# Fitting a nanobody to a gamma-glutamylcyclotransferase

The surface this nanobody came to cover, on a gamma-glutamylcyclotransferase from Sphingomonadales, was a patch of strands and neighbouring loops. It was rich in alanine, with a proline, a glycine and a few polar and acidic residues mixed in.

Target sequence: MTDTLLFACGTLTLEKVHVALFGRVLDYEEDALPGYTARTVLLEDQEILSTTGSATHLSMVPSDAPGAAVQGRVMHLTEAELTRMDPHQSEHHRRTRVTLASGREAWAYLGG

Starting nanobody: EVQLVESGGGLVQAGGSLRLSCVASGIILSKVQTAWYRQPPGNERDWVATIVGKFTFYADSVKGRFTVSRDNAKNTLYLQMNSLEPEDTATYYCWDFQRDIWGQGTLVTVSS

Predicted starting complex, target first:
Amino acid sequence: MTDTLLFACGTLTLEKVHVALFGRVLDYEEDALPGYTARTVLLEDQEILSTTGSATHLSMVPSDAPGAAVQGRVMHLTEAELTRMDPHQSEHHRRTRVTLASGREAWAYLGG
Amino acid sequence: EVQLVESGGGLVQAGGSLRLSCVASGIILSKVQTAWYRQPPGNERDWVATIVGKFTFYADSVKGRFTVSRDNAKNTLYLQMNSLEPEDTATYYCWDFQRDIWGQGTLVTVSS
Repeated sequence: MTDTLLFACGTLTLEKVHVALFGRVLDYEEDALPGYTARTVLLEDQEILSTTGSATHLSMVPSDAPGAAVQGRVMHLTEAELTRMDPHQSEHHRRTRVTLASGREAWAYLGG
Repeated sequence: EVQLVESGGGLVQAGGSLRLSCVASGIILSKVQTAWYRQPPGNERDWVATIVGKFTFYADSVKGRFTVSRDNAKNTLYLQMNSLEPEDTATYYCWDFQRDIWGQGTLVTVSS
């Protein structure tokens, strides 16, 4: 049941966020998302702010720079857990299927 | 204040080796995306190599000859250049993808 993969960087990788959202800490591996770079953004009104206590978060944005990639974690969760996470993302982020540097397919919340 | 300072450039004969360094201040290199670029005389900047977490990526022209690495304790990015050729002559820069910040560059001249 934890066979769904979600790639994230920044706040979604924090154990306190996992516990707050799921009641458990998710298993993960280190990975990277090619073709993107991370930008620090301000998210004042988001429910993530109430969980982390921080108004600054990382957003993954497309990059045309050769060799661009975002360091992050691929987390193992259930489909139900992933669906529960969707309402916590801002409308600037969409759940998208991606291929990671390791070759694995995963979901990611991408800005755009 | 964020600064990237490259060093280690110089004159070397074809077939030789050099190791370039990029010392960062104001950022933690293990938490950002960094790359080496080079600018040959009279040409545009070309991507050389990127390091993200444990993953490394190389331009085809340098694969097998150049190795990018990072020393987290020294907050320093390295570029080991082996089997140098005259076309490797360029000013070499390290670059922070997230902040779009460049170092001042270090000149490598490869003589035949």

Residues are numbered sequentially along each chain, without an antibody numbering scheme. A script chose the substitutions, building each candidate on the running best. All structures and binding changes below were computed by a predictive model, and none was measured.

## Thr50→Ser + Phe55→Trp

The predicted outcome of Thr50→Ser + Phe55→Trp was no real change in binding. Both sat in CDR2, the second of the nanobody's three binding loops, where one removed a methyl group and the other enlarged a ring. Neither this candidate nor the starting design could be placed reliably on the target, and the start remained the running best.

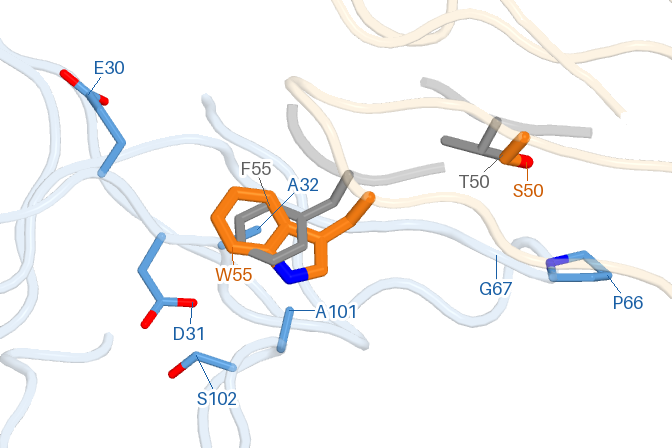
Thr50→Ser + Phe55→Trp, with old side chains in gray, new ones in orange and target residues, including Asp31, Gly67 and Ala101, in blue. The close-ups each come from a single predicted structure, whose polar contacts are dashed; the text counts only contacts that most of the models share.

## Ser30→Thr + Lys31→Thr

Introducing Ser30→Thr + Lys31→Thr in CDR1 brought a predicted improvement in binding. The nanobody now took up a definite position, yet Thr30 only grazed the target's Gln71 and Thr31 made no lasting contact, so these contacts hardly explained the gain. Branched threonines may have steadied the loop, or losing the long, charged lysine may have helped. Both substitutions were carried forward.

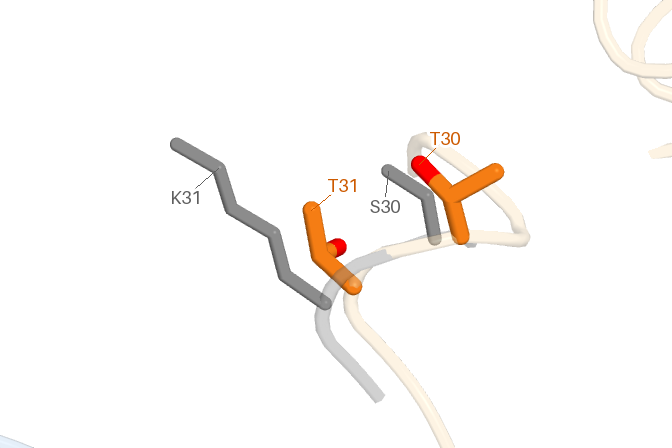
Ser30→Thr + Lys31→Thr, with no target residue near enough to be drawn.

## Lys54→Arg + Phe55→Tyr

Lys54→Arg + Phe55→Tyr amounted to a downgrade in modelled binding. In CDR2, Lys54 had brushed the target's Glu30, while Phe55 had rested against its Asp31, Ala101 and Ser102. Although the charge and the ring were both preserved, the candidate had no dependable placement. The old contacts did not reveal why, and the pair was dropped.

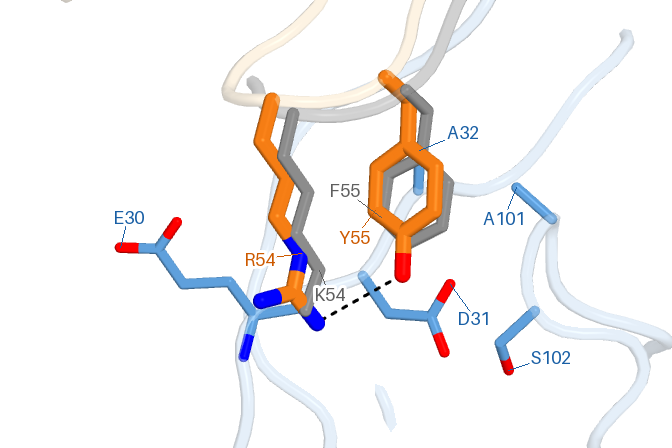
Lys54→Arg + Phe55→Tyr beside target residues Glu30, Asp31, Ala101 and Ser102.

## Gln33→Leu + Phe97→Val

The modelled interface after Gln33→Leu + Phe97→Val was plausibly far less stable. Gln33 in CDR1 had lain against the target's Val70, and Phe97 in CDR3 against its Gly67 and Ala68. A flat ring can cover such small residues in a way that a short valine probably cannot, though either substitution could have done the damage. No clear binding position remained, and neither was kept.

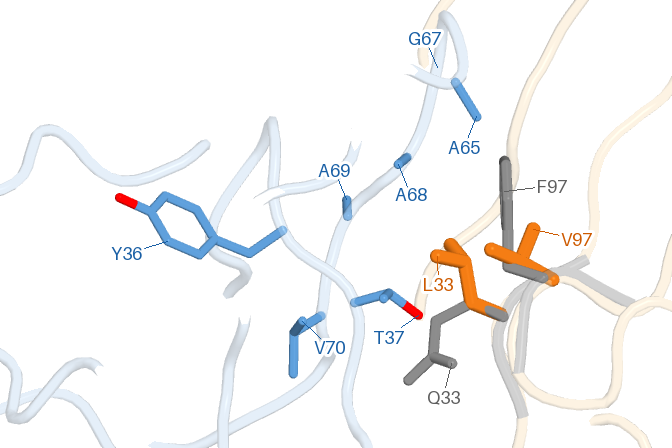
Gln33→Leu + Phe97→Val laid onto the earlier design's pose, near target residues Gly67, Ala68 and Val70.

## Val52→Ala + Gly53→Glu

With Val52→Ala + Gly53→Glu, predicted binding deteriorated sharply relative to the running best. Val52 in CDR2 had nestled among the target's Ala32, Ala69 and Gln71, with Gly53 just reaching that glutamine. Alanine would fill less of the space, and glutamate would bring bulk and negative charge near an already acidic strand. The candidate lacked a reliable fit and was set aside.

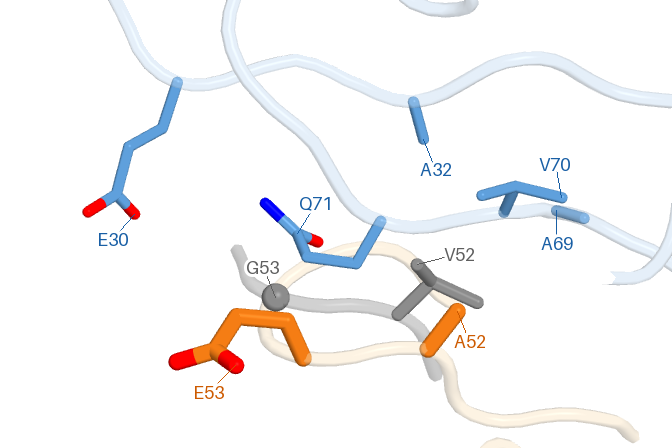
Val52→Ala + Gly53→Glu with target residues Glu30, Ala32, Ala69 and Gln71.

## Gly53→Tyr + Phe57→Ile

Gly53→Tyr + Phe57→Ile was predicted to render the nanobody much less potent at binding. Phe57 in CDR2 had leaned on the target's Pro34 and Ala101. The pair took that ring away and put another where tiny Gly53 had skimmed the target's Gln71. Lost packing or new crowding might explain why the placement became uncertain, and the running best stood.

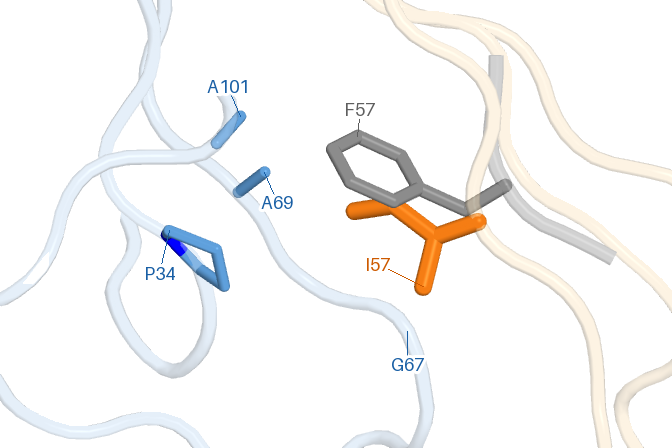
Phe57→Ile with target residues Pro34, Gly67, Ala69 and Ala101.

## Phe57→Leu + Phe97→Met

The computed outcome of Phe57→Leu + Phe97→Met was essentially unchanged binding. Leu57 traded packing on the target's Pro34 and Ala101 for light contact with its Gly67 and Ala69. Met97 still met the target's Ala68 but no longer its Gly67. Nonaromatic hydrophobic side chains therefore seemed tolerable in this combination, but they offered no advantage and were not adopted.

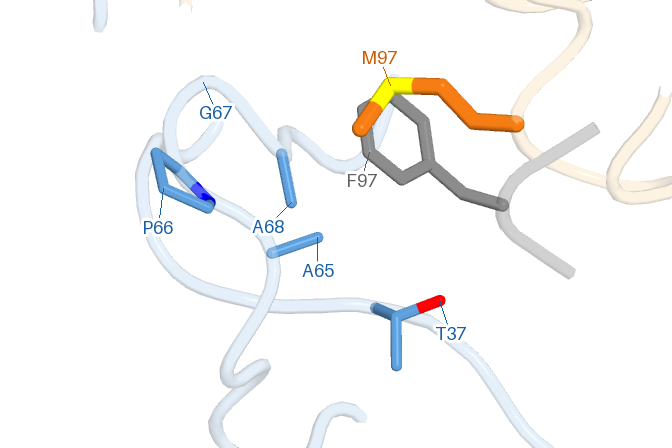
Phe97→Met with target residues Thr37, Ala65, Pro66, Gly67 and Ala68.

## Phe97→Tyr

Introducing Phe97→Tyr alone gave an improvement in predicted binding. The ring stayed on the target's Gly67 and Ala68, and the residue now also packed against its Ala65 and hydrogen-bonded to the backbone of its Pro66. Small side chains leave a loop's backbone accessible, which probably suited tyrosine's added hydroxyl. The binder's Thr50 lost a hydrogen bond to the backbone of target Gly67, but the trade was evidently worthwhile, and Tyr97 joined the running best.

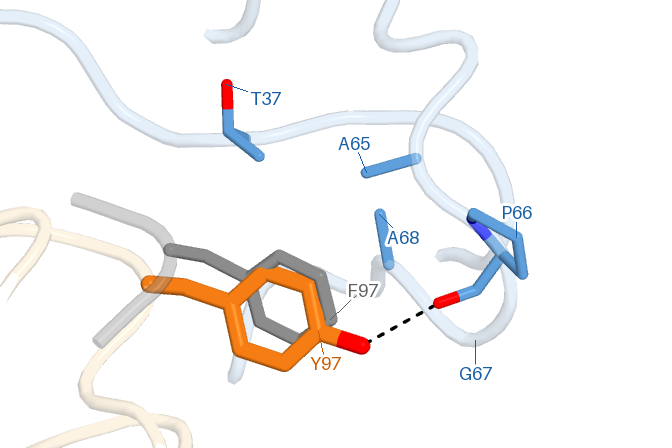
Phe97→Tyr beside target residues Ala65, Pro66, Gly67 and Ala68.

## Phe57→Trp

Phe57→Trp counted as a downgrade to expected binding. In the running best, Phe57 lay against the target's Ala69 and Ala101. With tryptophan there, the complex could no longer be modelled with confidence, perhaps because the double ring was too large for the space. Phenylalanine stayed.

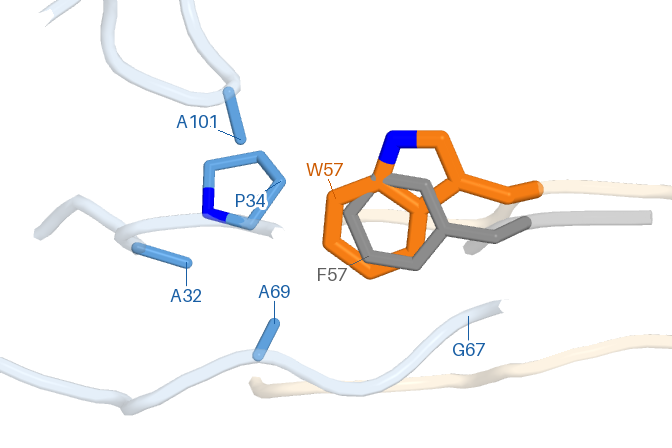
Phe57→Trp with target residues Pro34, Ala69 and Ala101.

## Phe55→Leu + Phe57→Leu

After Phe55→Leu + Phe57→Leu, the predicted interface looked much less stable. Phe55 had covered the target's Asp31, Ala32, Ala101 and Ser102, and Phe57 its Ala69 and Ala101. Without the rings, no settled arrangement emerged, and the pair was discarded. Leu57 had been tolerated earlier, which cast suspicion on position 55, although that was in a different sequence background.

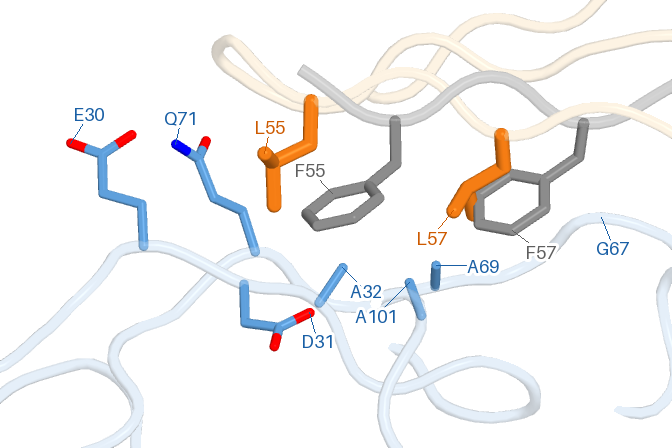
Phe55→Leu + Phe57→Leu with target residues Asp31, Ala32, Ala69 and Ala101.

## Gln33→Ile

For Gln33→Ile, computed binding deteriorated greatly against the running best. Gln33 had been resting on the target's Ala69, and its replacement left the nanobody without a convincing position. Isoleucine branches right next to the backbone, so it may have crowded a spot where flexible glutamine could bend away. It was not retained.

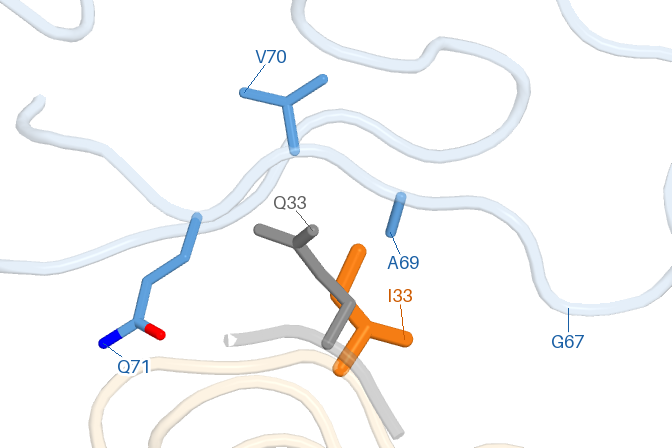
Gln33→Ile with target residues Gly67, Ala69, Val70 and Gln71.

## Gln33→Ala + Phe55→Tyr

Gln33→Ala + Phe55→Tyr made the nanobody a more potent binder in the prediction. Ala33 only brushed the target's Ala69. Tyr55 kept the packing on its Asp31, Ala101 and Ser102, gave up its Ala32, and added a hydrogen bond to that aspartate.

Elsewhere, the binder's Thr50 and Tyr97 gained hydrogen bonds to the backbone of target Gly67, and Val52 gained packing on target Ala32, while Phe57 lost target Ala69. A smaller residue at 33 may have let the surfaces settle together, but neither substitution was tested alone, and Tyr55 had earlier belonged to a losing pair. Both were carried forward.

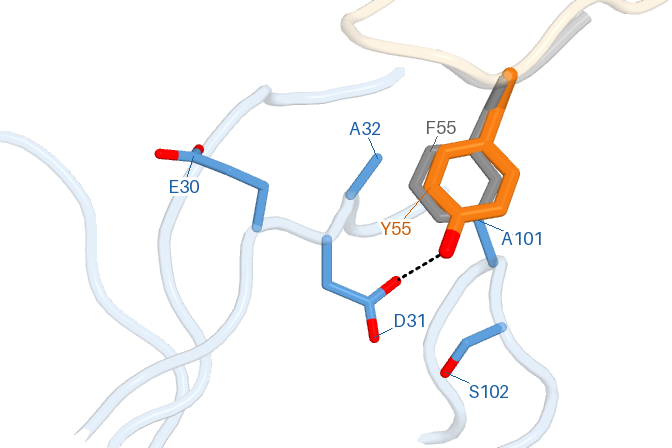
Phe55→Tyr with target residues Asp31, Ala32, Ala101 and Ser102.

## Val52→Ser + Tyr55→Phe

The outcome of Val52→Ser + Tyr55→Phe was a loss of predicted binding. Ser52 hydrogen-bonded to the target's Gln71 but surrendered valine's packing on its Ala32, Ala69 and Gln71. Phe55 packed as tyrosine had, without the bond to target Asp31. The backbone of the binder's Gln98 also gained a hydrogen bond to target Arg39. The new polar contacts apparently could not repay the losses, and the running best was unchanged.

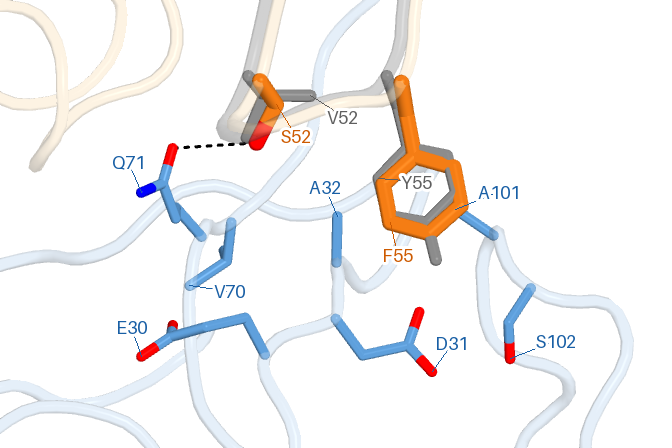
Val52→Ser + Tyr55→Phe with target residues Asp31, Ala32, Gln71 and Ala101.

## Tyr55→Gln

Tyr55→Gln proved a severe downgrade to modelled binding. Tyrosine had bonded to the target's Asp31 while lying across that residue and the target's Ala101 and Ser102. Glutamine can form hydrogen bonds too, yet it yielded no trustworthy placement, suggesting that the broad ring was what mattered most here. Tyr55 stayed.

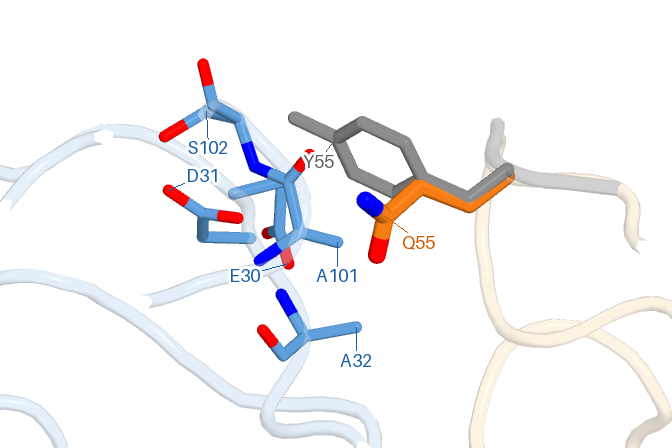
Tyr55→Gln laid onto the earlier design's pose, near target residues Asp31, Ala101 and Ser102.

## Gly53→Tyr + Tyr55→Asp

The computed interface after Gly53→Tyr + Tyr55→Asp was plausibly far less stable. Aspartate replaced the ring and put a negative charge where it could repel the target's Asp31. Tyrosine added bulk where Gly53 had only just met the target's Gln71. Either might account for the lack of a clear fit, and both were dropped.

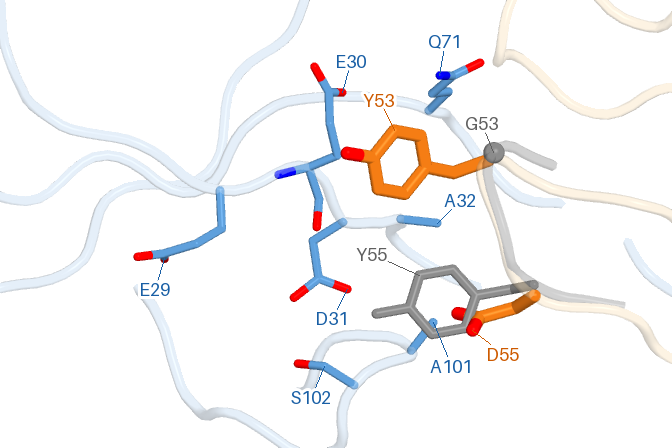
Gly53→Tyr + Tyr55→Asp laid onto the earlier design's pose, near target residues Glu30, Asp31 and Gln71.

## Val32→His + Ala33→Tyr

With Val32→His + Ala33→Tyr, expected binding fell far below that of the running best. In CDR1, Val32 had lightly touched the target's Gln71, and Ala33 its Ala69. Those slight contacts may have left little spare room, since installing rings made the nanobody's position uncertain. The candidate went no further.

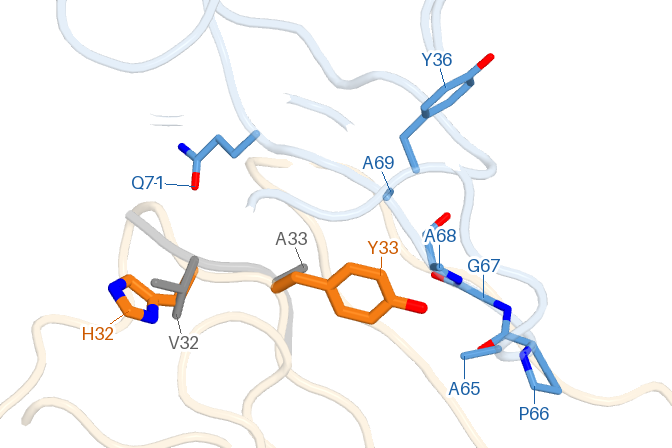
Val32→His + Ala33→Tyr laid onto the earlier design's pose, near target residues Gly67, Ala69 and Gln71.

## Tyr55→Phe + Trp95→Tyr

Tyr55→Phe + Trp95→Tyr was predicted to make the nanobody more potent at binding than the running best. Phe55 lost the hydrogen bond to the target's Asp31 but kept its packing and regained target Ala32. In CDR3, Trp95 had rested on target Ala65, whereas Tyr95 had no consistent contact. Meanwhile the binder's framework residue Tyr37 gained a hydrogen bond to the backbone of target Pro66. The smaller ring at 95 may have let that loop approach, though its effect was not isolated. Both substitutions were kept.

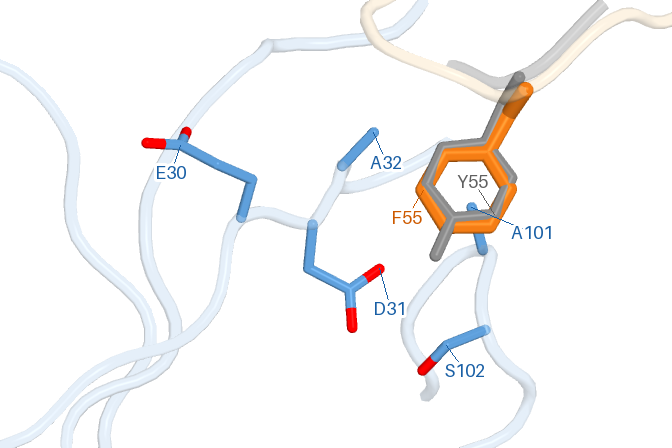
Tyr55→Phe with target residues Asp31, Ala32, Ala101 and Ser102.

## The overall best design

That last candidate was the best overall: EVQLVESGGGLVQAGGSLRLSCVASGIILTTVATAWYRQPPGNERDWVATIVGKFTFYADSVKGRFTVSRDNAKNTLYLQMNSLEPEDTATYYCYDYQRDIWGQGTLVTVSS

It differed from the start by Ser30→Thr + Lys31→Thr + Gln33→Ala + Trp95→Tyr + Phe97→Tyr, with position 55 back at phenylalanine. Its predicted binding was far better than the starting design's, although confidence in the modelled interface was only moderate.

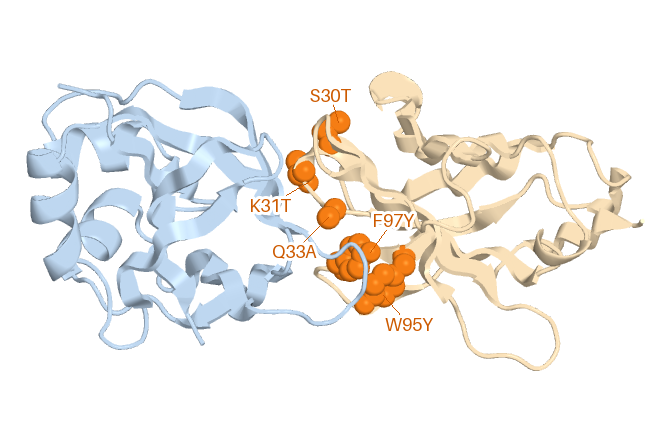
The whole final complex, with the target in pale blue, the binder in pale orange and side chains that differ from the start as orange spheres.

## What this target wants from a binder

The predictions favored a binder that gripped the backbone of the target's Ala65 to Ala68 loop. Tyrosine at binder position 97 had the clearest support, covering that loop and target Thr37 while hydrogen-bonding to the backbone of its Pro66 and Gly67. The binder's Tyr37 and Thr50 added hydroxyl groups that bonded to the same backbone, and its Trp47 packed alongside.

Next to that loop, the predictions favored a six-membered aromatic ring, phenylalanine or tyrosine, at binder position 55 over target Asp31, Ala101 and Ser102. They also favored keeping a compact hydrophobic valine at 52 among target Ala32, Ala69 and Gln71. The backbone of the binder's Thr30 bonded to target Gln71, and its Gln98 rested on target Ala38.

The changes to avoid, by these predictions, were removing the ring at binder position 55, tryptophan at 57, and bulky hydrophobic residues at 33, where the best design carried alanine. Shrinking Val52 or replacing Gly53 with something large also looked unfavorable, though those were only ever tried in pairs.